User: Target, a YolD-like protein from Paenibacillus: MQLIEEAIFESYQERHSVTLTVFNPFDDEEIKGVVAAIDRQSRRVKLVRGEEDYCWIQIEEIINASI
Starting binder, an antibody Fv with heavy chain H: and light chain L:, each numbered sequentially: VH: EVQLQQSGPELVKPGASVKMSCKASGYTFTDHVMHWVKQKPGQGLEWIGFISPRDDYIKYNEKFKGKATLTSDKSSSTAYMELSSLTSKDSAVYYCARQQKGGEGLDYWGQGTTLTVSS VL: DVLMTQTPLSLPVSLGDQASISCRSSQSLVAFDDNNYLEWYLQKPGQSPKLLIYKASNRFSGVPDRFSGSGSGTDFTLKISRVEAEDLGVYYCFQNVLEPGTFGGGTKLEIK

The two are predicted to dock like this:
Amino acid sequence: MQLIEEAIFESYQERHSVTLTVFNPFDDEEIKGVVAAIDRQSRRVKLVRGEEDYCWIQIEEIINASI
Amino acid sequence: EVQLQQSGPELVKPGASVKMSCKASGYTFTDHVMHWVKQKPGQGLEWIGFISPRDDYIKYNEKFKGKATLTSDKSSSTAYMELSSLTSKDSAVYYCARQQKGGEGLDYWGQGTTLTVSS
Amino acid sequence: DVLMTQTPLSLPVSLGDQASISCRSSQSLVAFDDNNYLEWYLQKPGQSPKLLIYKASNRFSGVPDRFSGSGSGTDFTLKISRVEAEDLGVYYCFQNVLEPGTFGGGTKLEIK
């Protein structure tokens, strides 16, 4: 979705936090952090919440993004 | 008008720490990332890291982890860098520089803070 | 770390000459938005660096149009169509799309 991509890109460029809603068949998860990297080949984004506190999220699993 | 006013020159002994400041004015402090850059006399530029004041998101060049500590104070629109365990290798001019919105680039720079570490 | 290699290290010119400065990165600087995130800075003697070019080819506000940036991927060029005395100093390329941020080693533009 255009709005999801825009929020991810804004977080990446401006180094501001974004809240991602990530699909889970049982209970969707909200994860807040700064997008530190976007890996186009693996189709994933790196979301950082602190020193060594990060996760990689597959782009197709992101169902909402808000700043 | 955007201005970054850095604190004055420092003359310190080896082993000490120093905390230098970069006071921002003329823009919304929390809208822009602040970078720090080192330049040894007669040498090139070396990126130290940045702080995003909105979220206190900080990234260090690995070479400066444990040497530099970046902080900010939103209420005074001031970014700080502390350098610890100083040696003569830390003698340099240190710049703060603001990141441009939308299209990256360090669009405004402070005047630099000269640090001299001498025995 | 992304290595930024500038050539030449020193570029002697006469006023009014065209000057060309190269920056080569060890990895592509193309982001997911297809922009090339390469910046050029000029540091005049005794001054802080000043932004000239961002995103490879965009002139920063107030930069004269005799400065132009070009290139993509790993190869970038800064051109000065007619060098003036105020253009003398050290030019640096910089990237921070692939952290950590890295500067090139600098190119000194000086009078023959």
């Amino acid at each position: 979705m255009q709005l999801i991509e825009e929020a991810i890109f804004e977080s990446y460029q401006e180094r501001h936090s974004v809240t991602l809603t990530v699909f889970n068949p049982f209970d969707d998860e909200e994860i807040k952090g700064v997008v530190a990297a976007i890996d186009r080949q693996s189709r994933r984004v790196k979301l950082v919440r602190g020193e060594e506190d990060y996760c990689w999220i597959q782009i197709e699993e992101i169902i909402n993004a808000s700043i | 008008e955007v201005q970054l006013q850095q604190s004055g020159p420092e003359l310190v002994k080896p082993g000490a720490s120093v905390k230098m400041s970069c006071k921002a004015s003329g823009y919304t402090f929390t809208d822009h990332v602040m970078h720090w850059v080192k330049q040894k006399p007669g040498q090139g530029l070396e990126w130290i890291g940045f702080i995003s004041p909105r979220d206190d998101y900080i990234k260090y060049n690995e070479k400066f982890k444990g040497k530099a500590t970046l902080t900010s104070d939103k209420s005074s629109s001031t970014a700080y860098m502390e350098l610890s365990s100083l040696t003569s290798k830390d003698s340099a001019v240190y710049y703060c520089a603001r990141q441009q919105k939308g299209g990256e680039g360090l669009d405004y720079w402070g005047q630099g803070t000269t640090l001299t570490v001498s025995s | 770390d992304v290595l930024m290699t500038q050539t030449p290290l020193s570029l002697p010119v006469s006023l009014g000459d065209q000057a060309s400065i190269s920056c080569r990165s060890s990895q592509s600087l193309v982001a997911f938005d297809d922009n090339n995130y390469l910046e050029w800075y000029l540091q005049k003697p005794g001054q802080s660096p000043k932004l000239l070019i961002y995103k490879a080819s965009n002139r920063f506000s107030g930069v004269p149009d005799r400065f132009s940036g070009s290139g993509s991927g790993t190869d970038f060029t800064l051109k000065i169509s007619r060098v003036e005395a105020e253009d003398l100093g050290v030019y640096y390329c910089f990237q921070n799309v692939l952290e950590p941020g890295t500067f090139g080693g600098g190119t000194k533009l000086e009078i023959k």
The structures here are computed, and whatever we call a binding effect is likewise a model's prediction, not a measurement. Start with CDR-H2. Does the H:Y57P mutant retain less affinity for the target than the current lead, which is the starting design?

Advisor: Yes, it is predicted to retain less. In the lead, H:Tyr57 lies against the target's Arg15, Val34 and Val48. With proline there, the model finds no reliable placement, so the new contacts can't be read. A likely reason is the loss of the large aromatic ring, which proline can't replace. The starting design remains the lead.

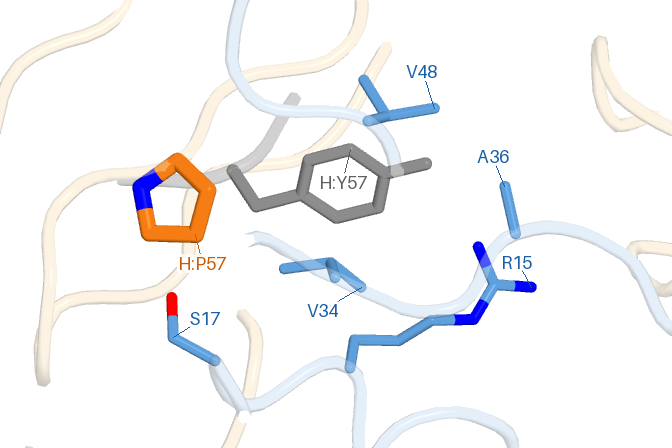
H:Y57P beside target residues Arg15, Val34 and Val48, with the old side chain in gray, the new one in orange and the target in blue. In every panel, a dashed line is a polar contact in that particular model; the discussion ignores those that don't recur across predictions.

User: Now a pair, H:K101N/L:F32S, in CDR-H3 and CDR-L1. Does this mutant bind more tightly or more loosely than the current lead?

Advisor: More loosely, by prediction. H:Lys101 makes only marginal contact with the target's Glu14, whereas L:Phe32 covers Phe9, Ile38 and Arg40 and adds a backbone hydrogen bond to Arg40. The mutant has no dependable modelled pose. Swapping a big aromatic for small, polar serine may well hurt, but the two mutations were made together, so neither can be blamed alone. The lead is unchanged.

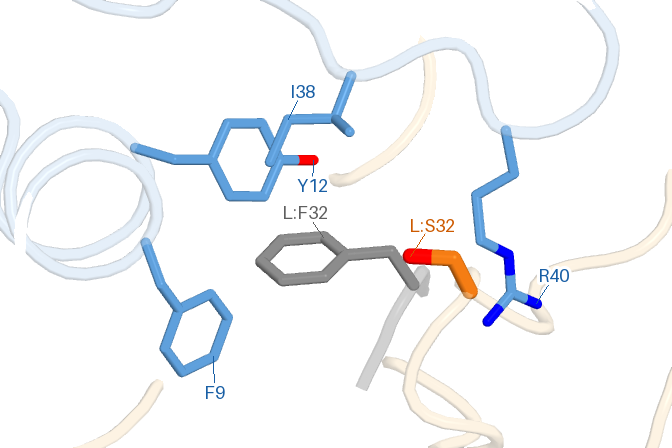
L:F32S, laid onto the earlier pose, near target residues Phe9, Ile38 and Arg40.

User: Back in CDR-H2, is the H:S52Y mutant likely to gain or lose affinity?

Advisor: Likely to lose affinity, the predictions say. H:Ser52 is small; its side chain hydrogen-bonds to the backbone of the target's Arg15 and also rests against that residue. The tyrosine mutant gives no trustworthy pose. Perhaps so bulky a ring is too large for this spot. Serine stays.

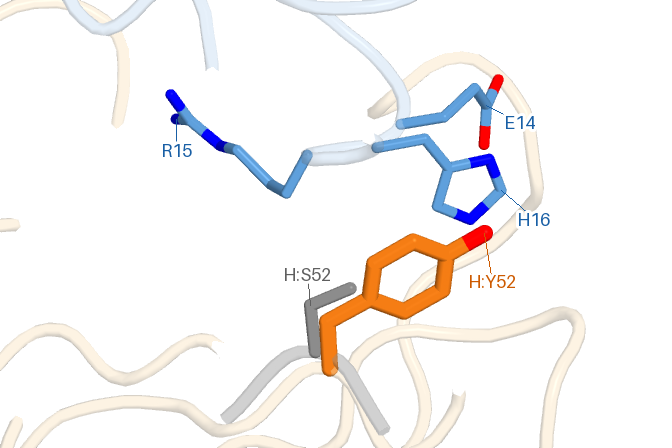
H:S52Y, laid onto the earlier pose, near target residues Glu14, Arg15 and His16.

User: Same position, different chemistry: does the H:S52R mutant retain less affinity than the current lead?

Advisor: Yes, less is expected. The same serine contacts with Arg15 are at stake, and again the model can't settle how the mutant sits. Here the probable problem is charge: a positive arginine would face the target's own positive Arg15. The lead keeps H:Ser52.

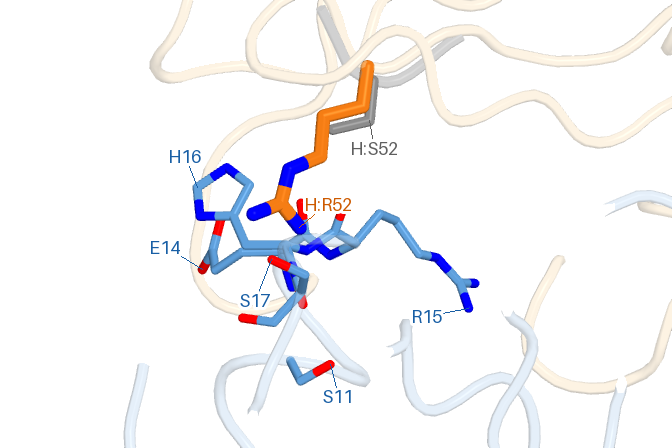
H:S52R, laid onto the earlier pose, near target residues Glu14, Arg15 and His16.

User: Three residues along the same loop is an acidic one. Does the H:D55R mutant bind more tightly or more loosely?

Advisor: More loosely, according to the predictions. The side chain of H:Asp55 hydrogen-bonds to the target's Ser17, both to its backbone and to its side chain. Arginine is much longer and carries the opposite charge, so it probably can't stand in for that compact acid. No firm pose emerges for the mutant, and the lead stands.

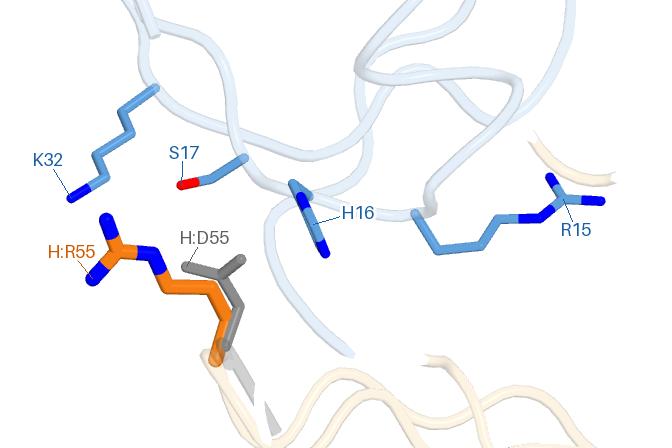
H:D55R, laid onto the earlier pose, near target residues Arg15, His16 and Ser17.

User: In CDR-H1, assess whether the H:V33E mutant is likely to gain or lose affinity. A negative charge near Arg15 sounds attractive.

Advisor: It is nonetheless predicted to lose affinity. H:Val33 offers a small, nonpolar surface to the target's Arg15. Glutamate could in principle pair with that arginine, but the model shows no reliable pose in which it does. One inference is that the site favors a nonpolar side chain over a charged one. Valine is kept.

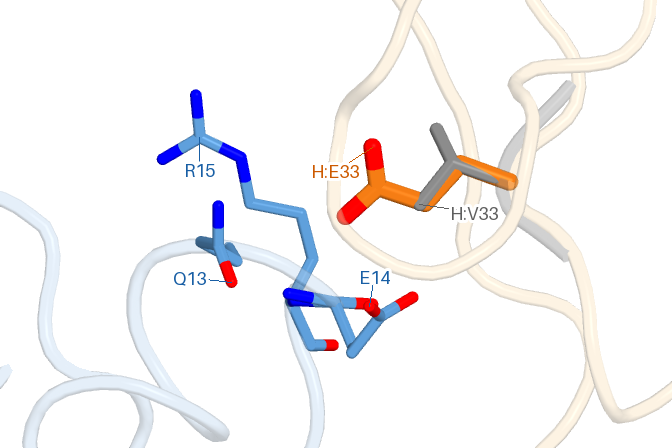
H:V33E, laid onto the earlier pose, near target residues Gln13, Glu14 and Arg15.

User: In CDR-L1, does the L:D34N mutant retain less affinity than the current lead?

Advisor: No, it is predicted to retain about the same. L:Asp34 has no steady contact with the target in this lead, and asparagine manages only a glancing one with Arg40. With so little touching before or after, a small effect is unsurprising. The mutation is not carried forward.

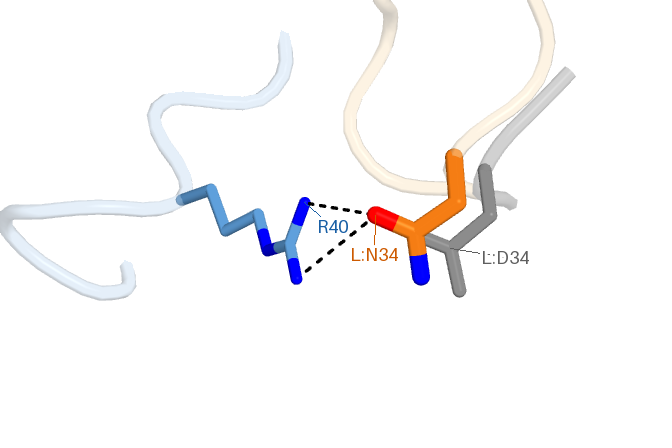
L:D34N near target residue Arg40.

User: Return to H:52, where tyrosine and arginine both fell short. Does the H:S52Q mutant bind more tightly or more loosely than the current lead?

Advisor: More tightly, by prediction. H:Gln52 still lies against the target's Arg15, but its side chain now hydrogen-bonds to the backbone of Glu14 instead of that of Arg15. Nearby, H:Asp55 also gains contact with His16. Glutamine is longer than serine yet uncharged and less bulky than tyrosine, which may be why it suits this spot. H:S52Q is carried forward, giving a new lead.

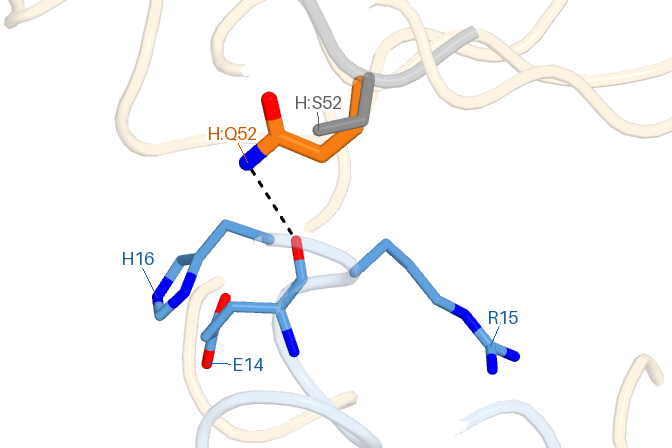
H:S52Q near target residues Glu14, Arg15 and His16.

User: On that lead, is the L:F32I mutant likely to gain or lose affinity?

Advisor: Likely to lose it, the model suggests. L:Phe32 now touches the target's Phe9, Tyr12, Ile38 and Arg40, and its backbone hydrogen-bonds to Arg40. Isoleucine is nonpolar too, but smaller and without a ring, which may cost some of that coverage in this background. The mutant's pose is too uncertain to check. Phenylalanine stays.

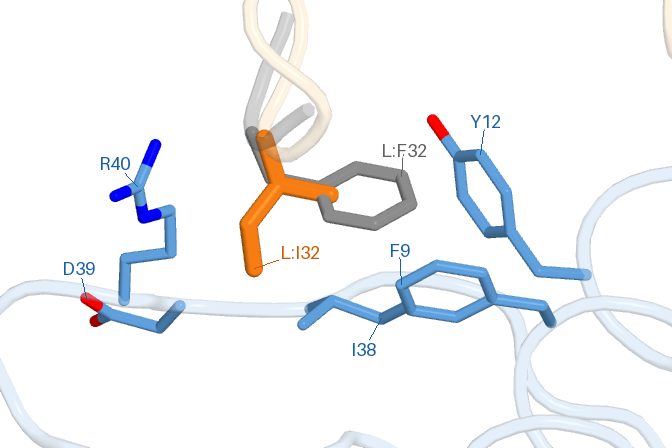
L:F32I, laid onto the earlier pose, near target residues Phe9, Tyr12, Ile38 and Arg40.

User: In CDR-L3, does the L:P100E mutant retain less affinity than the current lead?

Advisor: No, it is predicted to hold more, though neither L:Pro100 nor L:Glu100 has a steady contact with the target. The gains appear next door: L:Asn96 makes a backbone hydrogen bond to Arg15, L:Val97 rests on Tyr12, and L:Glu99 forms a salt bridge with Lys46. Losing a rigid proline may let the loop adjust, but that is only an inference. L:P100E joins H:S52Q in the new lead.

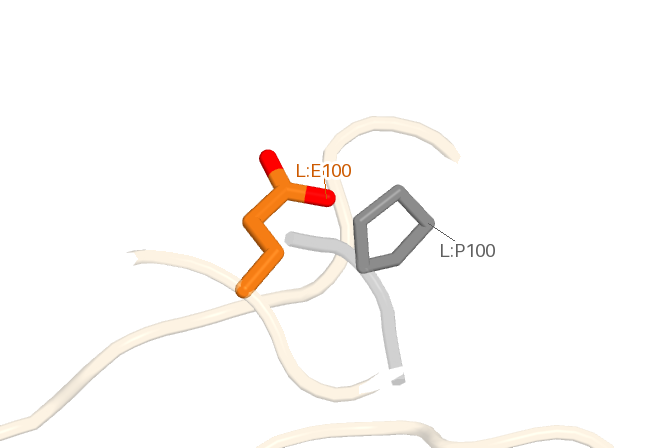
L:P100E, with no target residue close enough to be drawn.

User: Next, two acids change length together: L:D34E/L:E99D. Does this mutant bind more tightly or more loosely?

Advisor: More loosely, the predictions indicate. In this lead L:Asp34 forms a salt bridge with the target's Arg40; L:Glu34 scarcely reaches it. L:Glu99 pairs with Lys46 and lies on Ala36; L:Asp99 pairs with Arg15 instead. L:Phe32 gains a backbone hydrogen bond to Arg40, which evidently doesn't compensate. Charge is preserved at both sites, so side-chain length probably matters, but the pair doesn't show at which one. Both mutations are dropped.

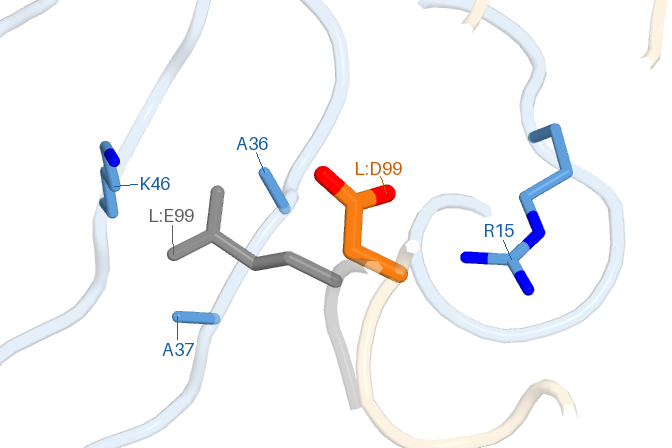
L:E99D near target residues Arg15, Ala36 and Lys46.

User: Is the H:Y57S mutant likely to gain or lose affinity?

Advisor: Likely to lose a great deal, by prediction. H:Tyr57 still covers the target's Arg15, Val34 and Val48, and the serine mutant has no convincing pose. As with proline here, the likely cause is the missing aromatic bulk. The lead keeps its tyrosine.

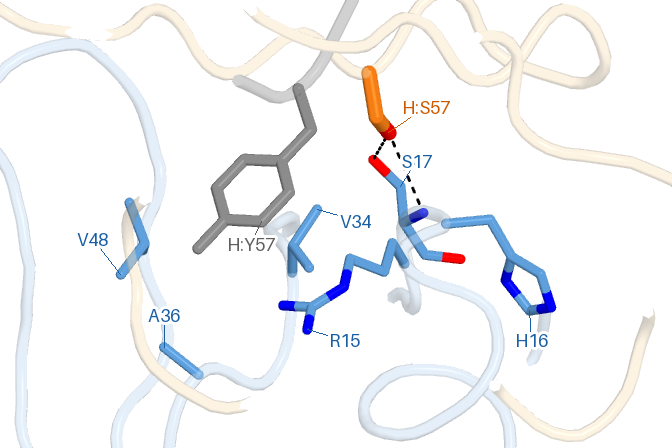
H:Y57S near target residues Arg15, Val34 and Val48.

User: In CDR-L1, does the L:A31R mutant retain less affinity than the current lead?

Advisor: Yes, far less is expected. L:Ala31 uses its backbone to hydrogen-bond to the target's Arg40. Arginine would bring a long, positive side chain close to that positive residue, so repulsion is a plausible reason. The model can't place this mutant with confidence, and alanine stays.

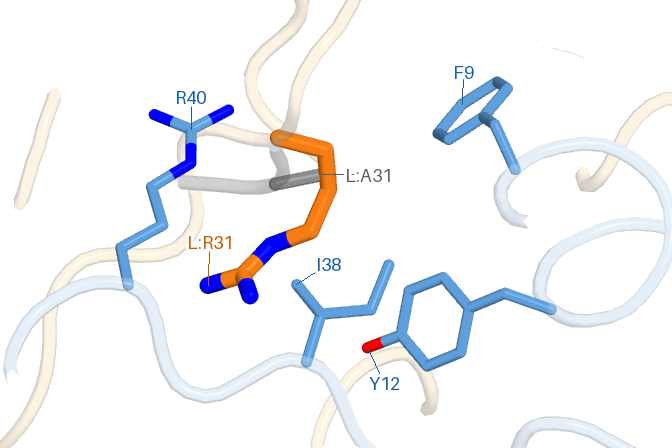
L:A31R near target residues Phe9, Ile38 and Arg40.

User: L:Y37F removes just one hydroxyl. Does the mutant bind more tightly or more loosely?

Advisor: Much more loosely, as modelled. L:Tyr37 hydrogen-bonds to the target's Gln13. L:Phe37, lacking the hydroxyl, can't do so and instead rests on Phe9. Contacts by H:Asp55 with Ser17 and by H:Lys101 with Glu14 also fade. The lost polar contact is the likeliest reason, though the size of the drop may owe something to those wider changes. The lead is unchanged.

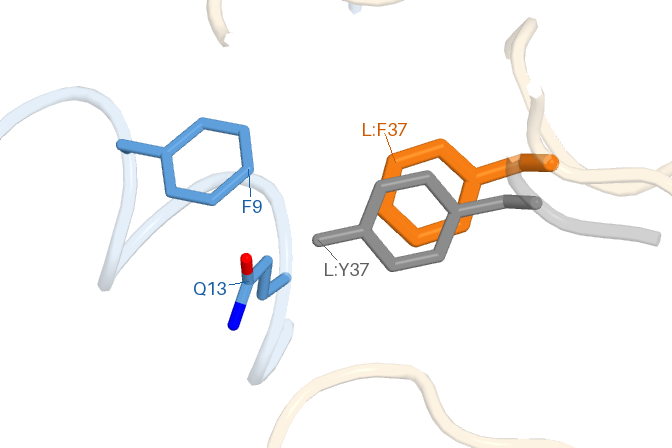
L:Y37F near target residues Phe9 and Gln13.

User: Another CDR-L3 pair: is the L:L98F/L:G101P mutant likely to gain or lose affinity?

Advisor: Likely to gain, according to the predictions, though the contacts don't explain why. L:Phe98 makes a backbone hydrogen bond to the target's Arg15, which L:Leu98 hardly met, and L:Pro101 just grazes the same residue. Meanwhile hydrogen bonds from H:Gln52 to Glu14, H:Gly102 to Gln13 and L:Asn96's backbone to Arg15 disappear. The two mutations can't be credited separately. Both are carried forward, alongside H:S52Q and L:P100E.

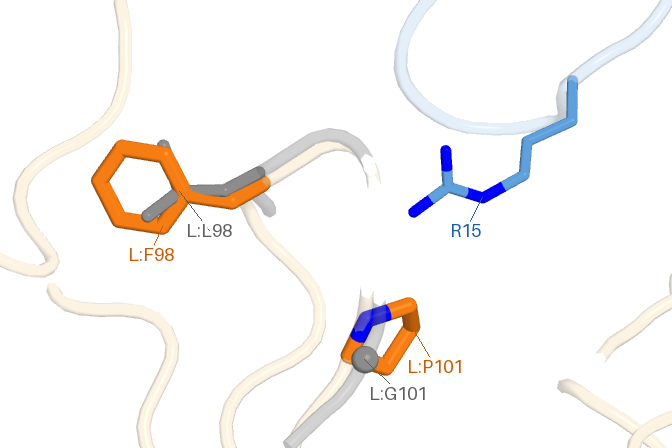
L:L98F/L:G101P near target residue Arg15.

User: With the lead changed, does L:F32I now retain less affinity?

Advisor: No, it is predicted to retain about the same. L:Phe32 now lies on the target's Glu5, Phe9 and Arg40; L:Ile32 covers Phe9, Ile38 and Arg40, and H:Gln52 regains its hydrogen bond to Glu14's backbone. Comparable nonpolar coverage may explain the tie. The earlier loss therefore seems to depend on background. The lead keeps phenylalanine.

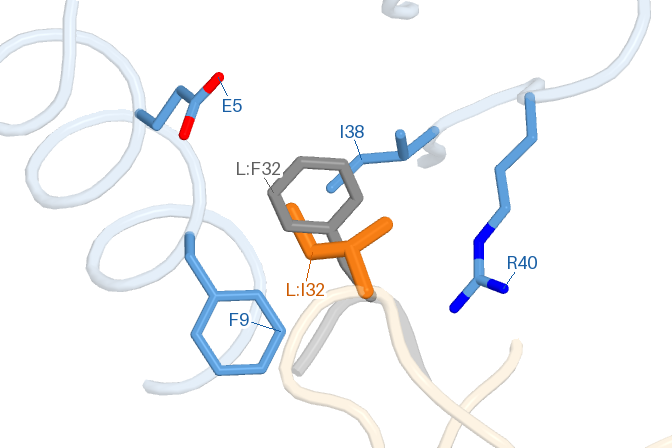
L:F32I near target residues Glu5, Phe9, Ile38 and Arg40.

User: And in CDR-H2, does the H:R54K mutant bind more tightly or more loosely than the current lead?

Advisor: Neither; it is predicted to bind about as well. Arginine and lysine both lie against the target's His16, and both are long and positively charged, which probably makes them interchangeable here. The lead keeps H:Arg54.

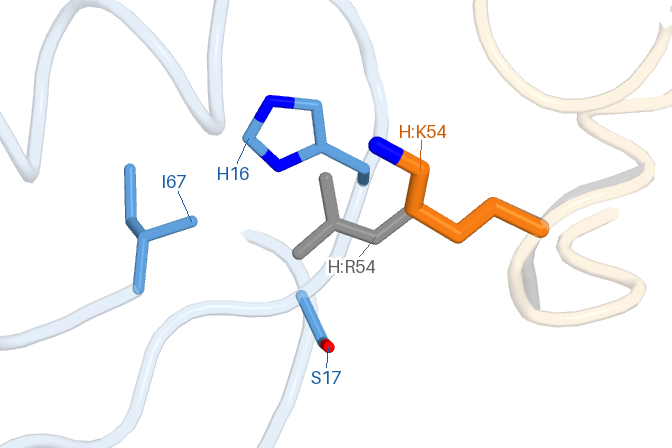
H:R54K near target residues His16 and Ser17.

User: Which design is best overall?

Advisor: The lead carrying H:S52Q, L:P100E, L:L98F and L:G101P. It is predicted to bind far more tightly than the starting design, with a confidently modelled interface, but whether it really binds is unknown. Its sequence: VH: EVQLQQSGPELVKPGASVKMSCKASGYTFTDHVMHWVKQKPGQGLEWIGFIQPRDDYIKYNEKFKGKATLTSDKSSSTAYMELSSLTSKDSAVYYCARQQKGGEGLDYWGQGTTLTVSS VL: DVLMTQTPLSLPVSLGDQASISCRSSQSLVAFDDNNYLEWYLQKPGQSPKLLIYKASNRFSGVPDRFSGSGSGTDFTLKISRVEAEDLGVYYCFQNVFEEPTFGGGTKLEIK

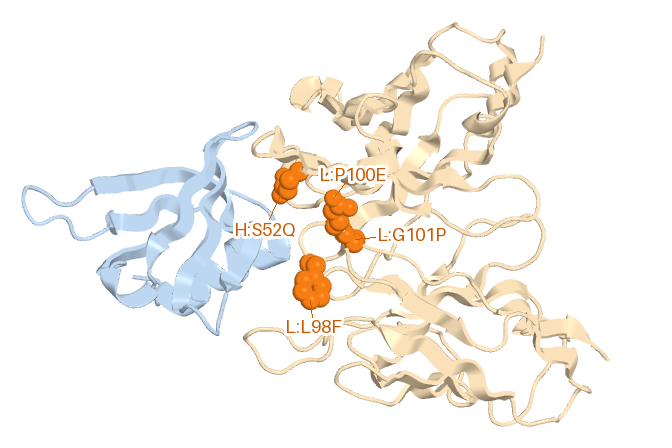
The whole final complex, target in pale blue and binder in pale orange, with the side chains that differ from the start as orange spheres.

User: So what does this target want from a binder?

Advisor: On the heavy chain, the predictions favor an aromatic tyrosine at H:57 over Arg15, Val34 and Val48; proline and serine both fail there. H:52 favors a mid-sized, uncharged polar residue, glutamine over serine, and disfavors tyrosine and arginine. H:55 suits a short acid that can hydrogen-bond to Ser17, H:33 a small nonpolar residue, and H:54 either long, positive side chain beside His16.

On the light chain, L:37 needs tyrosine's hydroxyl for Gln13. L:31 should stay small, and L:32 should stay nonpolar to cover Phe9: phenylalanine is the safer choice, since isoleucine matches it only in the latest background. Acids at L:34 and L:99 pair with Arg40 and Lys46. Their present lengths look preferable, but those were tested only together, and asparagine at L:34 was tried only before that salt bridge appeared. Glutamate at L:100 helps without touching the target, and the L:98/L:101 pair helps for reasons still unclear.

Above all, avoid placing new positive charge against Arg15 or Arg40, and avoid trimming the side chains that cover the target's nonpolar patches.